Designing an antibody Fv against a bacterial PaaI family thioesterase

Target, a PaaI family thioesterase: MLAKMLRGEAPPPPIAQTLGFVWTVVEPGRAVCEMEAAPRLGNLVGALHGGVLCTLADAAMGAAHAAMLADGESNTTVELKINFLRPVQKGRLRAVATVLKQGRSLAYAECEVQDQDQELVAKVSGTFIVLRGPAPGPDLGADRS

Starting Fv, numbered sequentially along its heavy (H:) and light (L:) chains: VH: QVQLVQSGAEVKKPGASVKVSCKASGYTFTSYSIHWVRQAPGQGLEYMGWISPNDGDTNYAQKFQGRVTMTRDTSISTVYMEVRRLRSDDTAVYYCATITQSRSVWGQGTLVTVSS VL: DIVMTQSPSSLSASVGDRVTITCRASQNIYNNLHWYQHEPGKAPKLLIYAADRLKGGVTSRFSGSGSGTDFTLTISTLQPEDFATYYCLQLGGFPLTFGGGTKVDIK

Predicted structure:
Amino acid sequence: MLAKMLRGEAPPPPIAQTLGFVWTVVEPGRAVCEMEAAPRLGNLVGALHGGVLCTLADAAMGAAHAAMLADGESNTTVELKINFLRPVQKGRLRAVATVLKQGRSLAYAECEVQDQDQELVAKVSGTFIVLRGPAPGPDLGADRS
Amino acid sequence: QVQLVQSGAEVKKPGASVKVSCKASGYTFTSYSIHWVRQAPGQGLEYMGWISPNDGDTNYAQKFQGRVTMTRDTSISTVYMEVRRLRSDDTAVYYCATITQSRSVWGQGTLVTVSS
Amino acid sequence: DIVMTQSPSSLSASVGDRVTITCRASQNIYNNLHWYQHEPGKAPKLLIYAADRLKGGVTSRFSGSGSGTDFTLTISTLQPEDFATYYCLQLGGFPLTFGGGTKVDIK
Repeated sequence: MLAKMLRGEAPPPPIAQTLGFVWTVVEPGRAVCEMEAAPRLGNLVGALHGGVLCTLADAAMGAAHAAMLADGESNTTVELKINFLRPVQKGRLRAVATVLKQGRSLAYAECEVQDQDQELVAKVSGTFIVLRGPAPGPDLGADRS
Repeated sequence: QVQLVQSGAEVKKPGASVKVSCKASGYTFTSYSIHWVRQAPGQGLEYMGWISPNDGDTNYAQKFQGRVTMTRDTSISTVYMEVRRLRSDDTAVYYCATITQSRSVWGQGTLVTVSS
Repeated sequence: DIVMTQSPSSLSASVGDRVTITCRASQNIYNNLHWYQHEPGKAPKLLIYAADRLKGGVTSRFSGSGSGTDFTLTISTLQPEDFATYYCLQLGGFPLTFGGGTKVDIK
């Protein structure tokens, strides 16, 4: 599904449509995802919800990894860690992701979330797993050949 | 340097077939599917379908299902689009393109003229 | 199929005019919309993606707005090079579909 969307074979997933983010750069091991911060996505004090930043960064890192994959392969996020460095009220956000290491099945990626002035809003790291064969189900993180 | 280069113009009779090529360069050929769009004289742009360079999977708009076949040759980074049983209303400029949510790159177009 | 109703089909305008073109989708396509400029003898040129995002290298005289079903392309100050045909393209569902086009002619 994600690989099909990135190639232009399918529409974006519902979460991208809901949060309003788009992938502006997608290439093997690198991707950029953008969105507008909006009041409807704010926390109780009016800053953009941290969960939205997590989702944006995960989308960027997932795309960067998916673009490296071969026919018949897919991926999913195993873990993600985010440090929130600056609050965001409004404006364009860019999540810039790079895959730093691709092992046999596991990949490590990093992502920087930047505001319109290219100031660092959040720093993110994540681990992704390559899936081969039937779509993933309750067999979470099981060995895949 | 991303580029799609199409084969040259063709003149065909009704009932014949035409096969237009689209050669990609400047990017990883398997990263983007190739879409086909045509424009008949005096008309707007009309979407035809796509082909995936990865596995050759295709998806045709219903109007073209059964008459259009798209194939690819990954060794030369080229896709082909064939229209069979041509009619005069298939006269058009045919474009190949990569189209995603945030970008598109287009070939120069190939005029196919079907005259009776 | 998702129908894109584009209006007007043609208009005449002078250099310096503000031009507004609309597309309406037959169902919610969120922001999955491109705007293209098309000149005879050339390939279509992407101007706006995601309904309101200006493609890099495109003049800021072009802007897009809207979401859901109603979308607008605006040319703030028409220039001689802007006389062309404009199309919206929805990417919210397969098959992709274009609006009928808007030809912008010199008055």

Every structure and binding effect described here is a computational prediction, not a measurement.

1. What is the likely effect of mutating H:Thr100 to Asn and H:Ser102 to Ile, both in CDR-H3? Result: likely a gain in binding, and this candidate becomes the current lead. H:Thr100 only grazes the target, whereas Asn hydrogen-bonds to the backbone of target Leu6. H:Ile102 gives up serine's bond to the target Trp23 backbone but packs against Val22 as well as Thr24, a strand surface that plausibly suits a nonpolar side chain. Either mutation could be responsible.

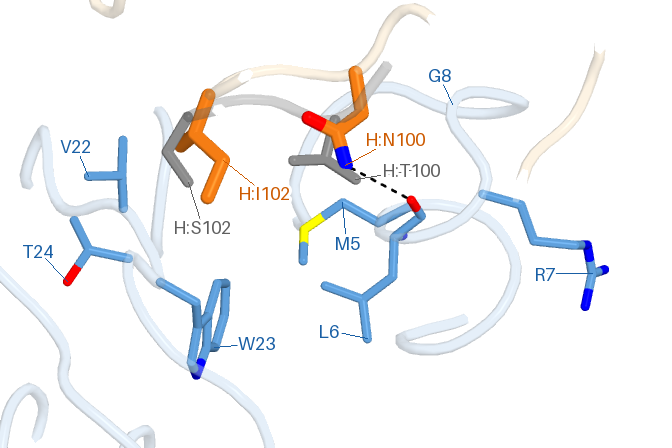
H:Thr100 to Asn and H:Ser102 to Ile near target Leu6, Val22 and Thr24, with old side chains gray, new ones orange and target residues blue. These views use one predicted model apiece and draw its polar contacts as dashes; the description keeps to bonds found in a majority of the models.

2. What happens to affinity when H:Tyr32 to Ser (CDR-H1) and L:Arg53 to Leu (CDR-L2) are introduced? Result: predicted affinity falls sharply. L:Arg53 lies against target Glu34 and Arg92, forming a salt bridge with Glu34; Leu touches Glu36 and Arg92 but cannot pair charges. H:Tyr32 only brushes the target, as does Ser, so any cost there may come from losing the ring's support of the binder's own loops.

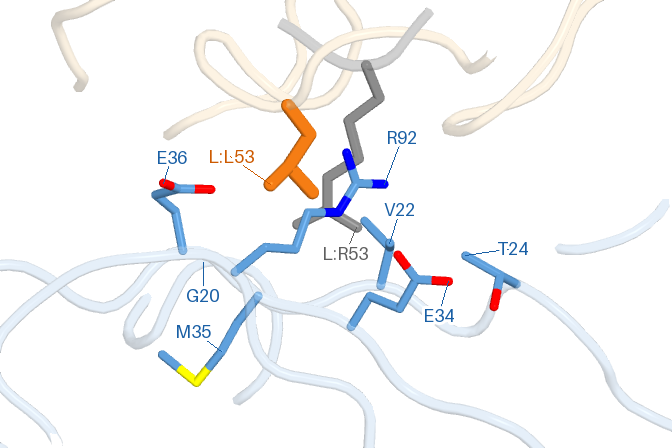
L:Arg53 to Leu, with target Glu34, Glu36 and Arg92.

3. Mutating L:Arg53 to Trp and L:Gly92 to Phe (CDR-L3) would impair recognition of the target. True? Result: true, recognition is predicted to suffer. Trp loses the salt bridge but reaches target Val22, while Phe meets target Gln17 where glycine barely reached Pro11. More packing does not guarantee a better candidate.

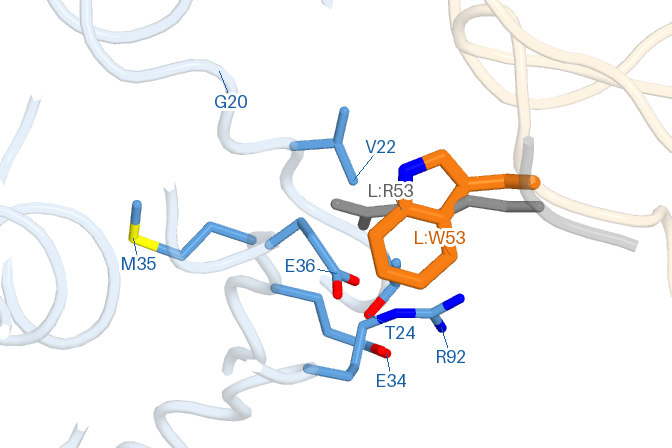
L:Arg53 to Trp, with target Val22, Glu34 and Arg92.

4. How does binding shift, if at all, with H:Ser52 to Phe (CDR-H2) and H:Ile102 to Glu? Result: predicted binding shifts steeply downward. No reliable bound structure emerges, so only the old contacts offer clues. Phe lacks the hydroxyl that bonds to target Glu9, and Glu would put a charge where Ile covers target Val22 and Thr24.

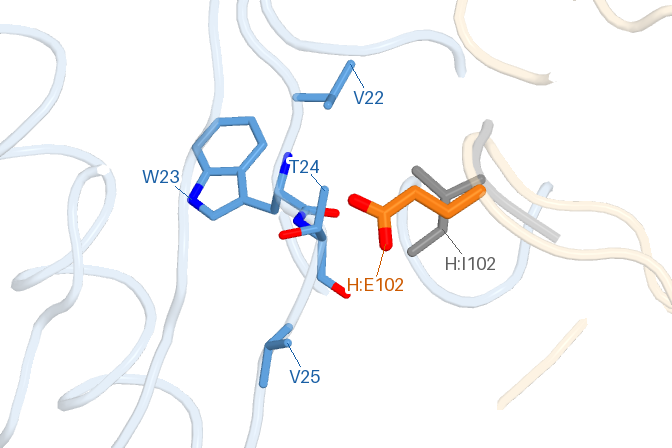
H:Ile102 to Glu laid onto the current lead's pose, with target Val22, Trp23 and Thr24.

5. Assume H:Ile99 to Leu (CDR-H3) and L:Arg53 to Lys are introduced. Is binding predicted to drop? Result: yes, it is predicted to drop. Leu, like Ile, only skims target Arg7 and Gly8. Lys keeps arginine's charge but holds no lasting contact with target Glu34 or Arg92, suggesting that charge alone does not reproduce arginine's fit.

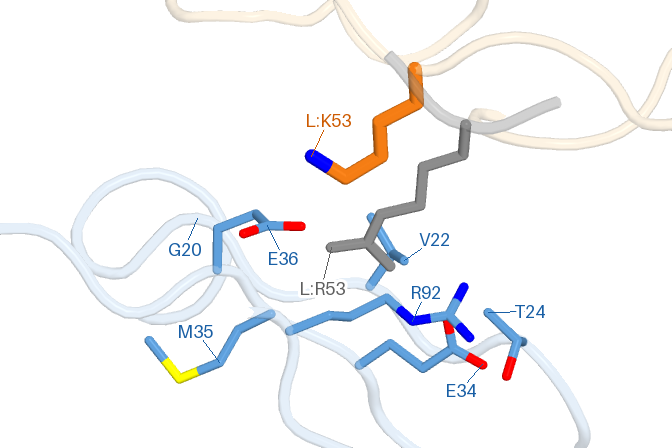
L:Arg53 to Lys, with target Glu34 and Arg92.

6. What is the net effect of mutating H:Ile99 to Ala and H:Gln101 to Arg? Result: a large net loss in computed binding. The candidate cannot be placed on the target with confidence. Arg may fit poorly where H:Gln101 rests on target Pro12, and although H:Ile99 hardly meets the target, shrinking it may loosen CDR-H3.

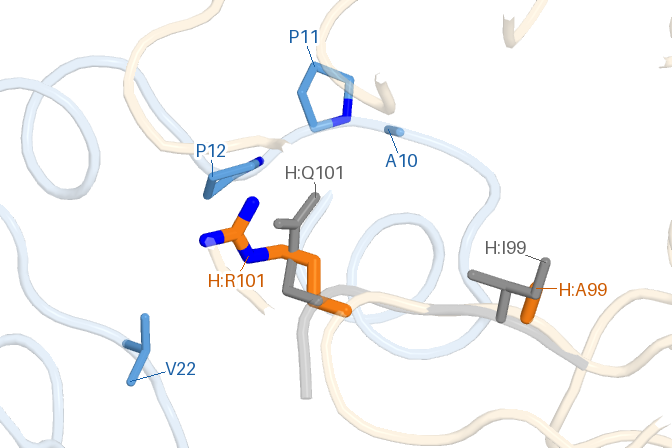
H:Ile99 to Ala and H:Gln101 to Arg, with target Pro11, Pro12 and Val22.

7. What is the likely effect of H:Ile102 to Lys together with L:Arg53 to Gln? Result: likely a large loss in binding. With no dependable pose, the new contacts are unknown. Lys would bring a charge to target Val22 and Thr24, as Glu would in candidate 4, and neutral Gln cannot form a salt bridge with target Glu34.

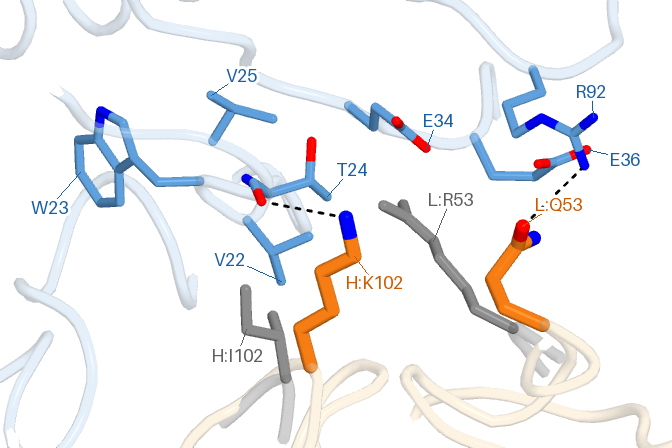
H:Ile102 to Lys and L:Arg53 to Gln, with target Val22, Thr24, Glu34 and Arg92.

8. What happens to affinity with H:Asn54 to Tyr (CDR-H2) and L:Asp52 to Asn (CDR-L2)? Result: predicted affinity rises, and both mutations join the current lead. Tyr keeps the packing against target Arg7 and is long enough to hydrogen-bond to target Asp71. L:Asn52 surrenders a salt bridge with target Arg92 and now scarcely touches it. The tyrosine looks the likelier contributor, but neither mutation is tested alone.

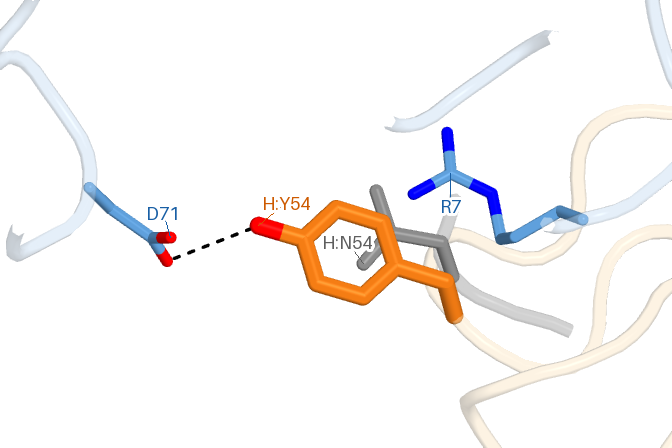
H:Asn54 to Tyr, with target Arg7 and Asp71.

9. Mutating H:Asn100 to Tyr and H:Ile102 to Glu would impair recognition. True? Result: true, modelled recognition is severely impaired. No trustworthy complex is found. A bulky ring may be unable to replace asparagine's bond to the target Leu6 backbone, and Glu again puts a charge in place of nonpolar packing at target Thr24.

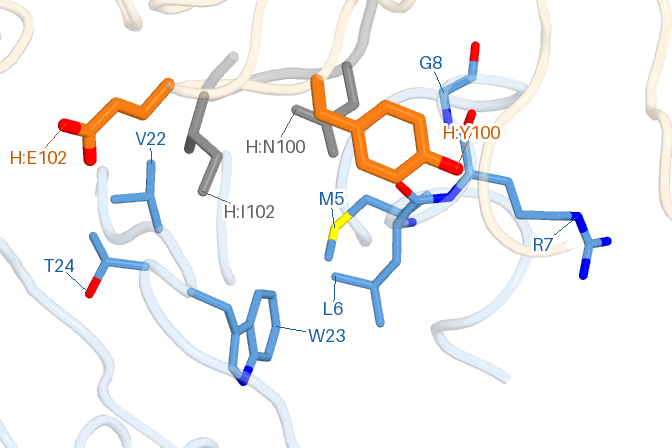
H:Asn100 to Tyr and H:Ile102 to Glu laid onto the current lead's pose, with target Leu6, Val22 and Thr24.

10. How does binding shift, if at all, with L:Asn32 to Ile (CDR-L1) and L:Gly92 to Leu? Result: predicted binding shifts upward, making this candidate the current lead. Ile trades a hydrogen bond to target Gln17 for packing against Pro12 and Gln17, and Leu also settles against Gln17. The proline ring and glutamine's methylene groups plausibly favor such aliphatic partners. Nearby, L:Asn31 gains a hydrogen bond to the target Gly20 backbone.

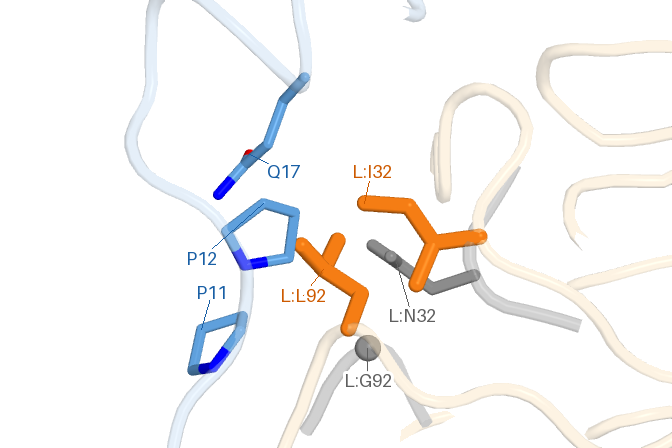
L:Asn32 to Ile and L:Gly92 to Leu, with target Pro11, Pro12 and Gln17.

11. Assume L:Tyr30 to Arg (CDR-L1) and L:Leu92 to Met are introduced. Is binding predicted to drop? Result: yes, it is predicted to drop a long way. Both new residues still touch target Gln17, but tyrosine's contact with Thr18 disappears. So do hydrogen bonds from H:Ser33 and L:Asn31 to the target backbone at Arg7 and Gly20, respectively, suggesting a disturbance across both chains.

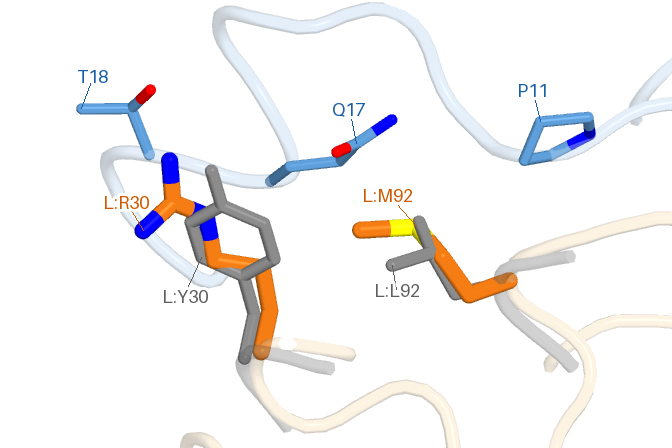
L:Tyr30 to Arg and L:Leu92 to Met, with target Pro11, Gln17 and Thr18.

12. What is the net effect of H:Tyr54 to Arg and H:Asn100 to His? Result: a large net loss in predicted binding. H:Arg54 forms a salt bridge with target Asp71, but its charge sits beside target Arg7, which probably repels it. His loses the bond to the target Leu6 backbone, and H:Ser33 again loses a bond to target Arg7.

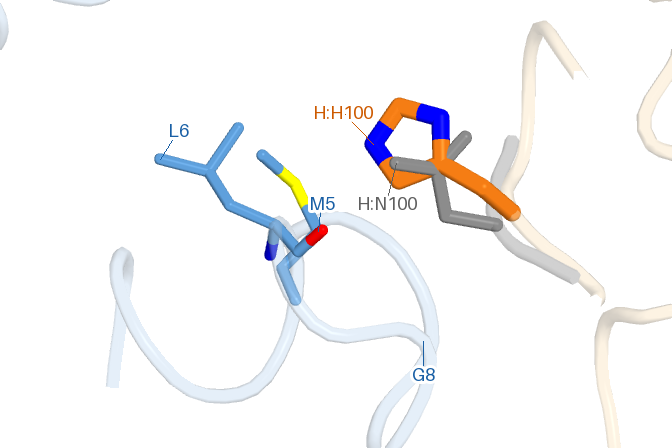
H:Asn100 to His, with target Met5, Leu6 and Gly8.

13. What is the likely effect of H:Tyr32 to His and L:Ile32 to Pro? Result: likely a loss in binding. His, like Tyr, makes only glancing contact with target Leu6 and Arg7. Pro stays against target Pro12 but no longer packs with Gln17, and its constrained backbone may also reshape CDR-L1.

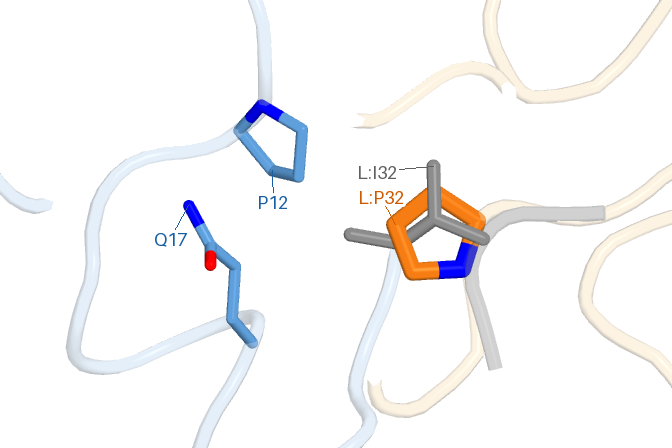
L:Ile32 to Pro, with target Pro12 and Gln17.

14. What happens to affinity with H:Trp50 to Leu (CDR-H2) and H:Ile99 to Phe? Result: computed affinity falls heavily. The broad tryptophan ring lies against target Glu9, which Leu hardly reaches. Phe adds bulk yet still only skims target Arg7 and Gly8. H:Ser33 loses a bond to target Arg7 and H:Ile102 leaves target Val22, perhaps because the heavy-chain loops shift.

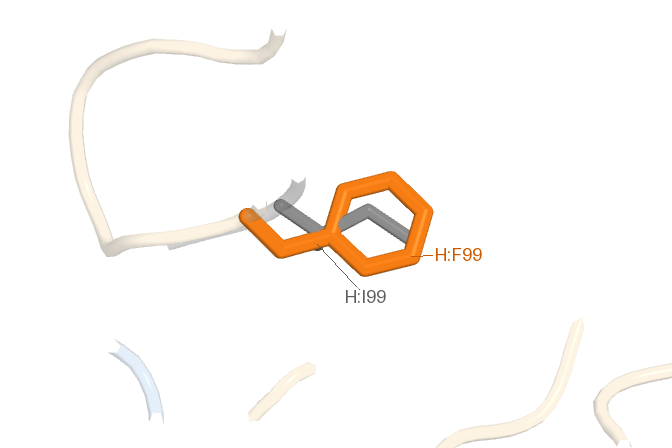
H:Ile99 to Phe, with no target residue close enough to draw.

15. Mutating H:Ile102 to Thr and L:Arg53 to Ser would impair recognition. True? Result: not true; predicted recognition stays about level, and the current lead is kept. Thr, uncharged and branched like Ile, retains packing with target Val22, though not Thr24. Ser loses the salt bridge with target Glu34 but replaces a like-charge encounter with Arg92 by a hydrogen bond. These changes may offset each other, so the bridge appears dispensable here.

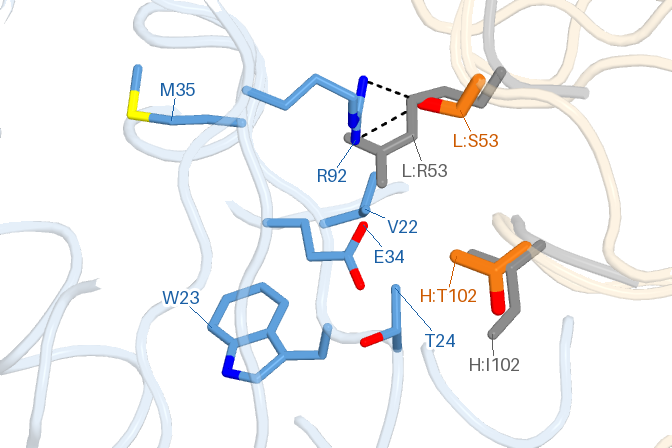
H:Ile102 to Thr and L:Arg53 to Ser, with target Val22, Thr24, Glu34 and Arg92.

16. How does binding shift, if at all, with H:Ser52 to Arg and L:Arg53 to Tyr? Result: predicted binding shifts far downward. H:Arg52 turns a hydrogen bond with target Glu9 into a salt bridge but approaches the positive Arg7. Tyr exchanges the salt bridge with target Glu34 for wider packing and bonds to the Glu34 and Met35 backbone. Meanwhile H:Tyr54 loses target Arg7 and Asp71, and H:Ser33 loses a bond to Arg7, so disruption there may outweigh the new contacts.

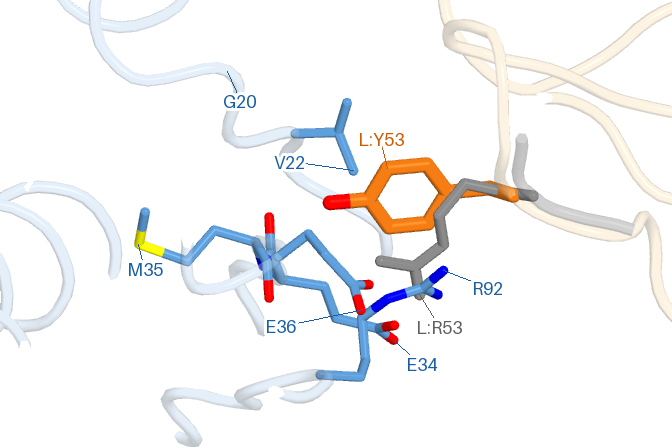
L:Arg53 to Tyr, with target Val22, Glu34, Met35 and Arg92.

The best design is candidate 10, predicted to bind far better than the starting Fv and modelled with a confident interface. It carries H:Asn54 to Tyr, H:Thr100 to Asn, H:Ser102 to Ile, L:Asn32 to Ile, L:Asp52 to Asn and L:Gly92 to Leu.

Final Fv: VH: QVQLVQSGAEVKKPGASVKVSCKASGYTFTSYSIHWVRQAPGQGLEYMGWISPYDGDTNYAQKFQGRVTMTRDTSISTVYMEVRRLRSDDTAVYYCATINQIRSVWGQGTLVTVSS VL: DIVMTQSPSSLSASVGDRVTITCRASQNIYNILHWYQHEPGKAPKLLIYAANRLKGGVTSRFSGSGSGTDFTLTISTLQPEDFATYYCLQLLGFPLTFGGGTKVDIK

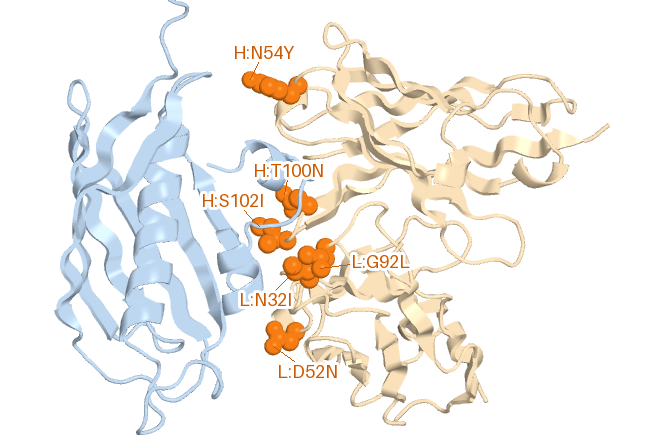
The whole final complex, with the target pale blue, the binder pale orange and side chains that differ from the start as orange spheres.

Because the mutations come in pairs, what this target wants at any one position is an inference. Along target Leu6 to Glu9, the predictions favor well-placed hydrogen bonds: H:Ser33, H:His35 and H:Asn100 to the backbone, and a small H:Ser52 to Glu9. Aromatic rings complete this patch, with H:Trp50 against target Glu9 and H:Tyr54 spanning target Arg7 and Asp71.

Across target Pro12, Gln17, Thr18, Val22 and Thr24, the predictions favor uncharged packing: Gln at H:101, branched Ile or perhaps Thr at H:102, Tyr at L:30, and aliphatic Ile and Leu at L:32 and L:92. Beside target Glu34 and Arg92, they accept Asn at L:52 and Arg or Ser at L:53.

The predictions disfavor candidates with either charge at H:102, arginine near target Arg7 or at H:101 or L:30, and rings at H:52 or H:100. They also argue against large hydrophobic residues at L:53, even when these add contacts. H:Tyr32 and H:Ile99 hardly touch the target, yet every candidate that changes them loses predicted binding, so keeping them is the safer choice.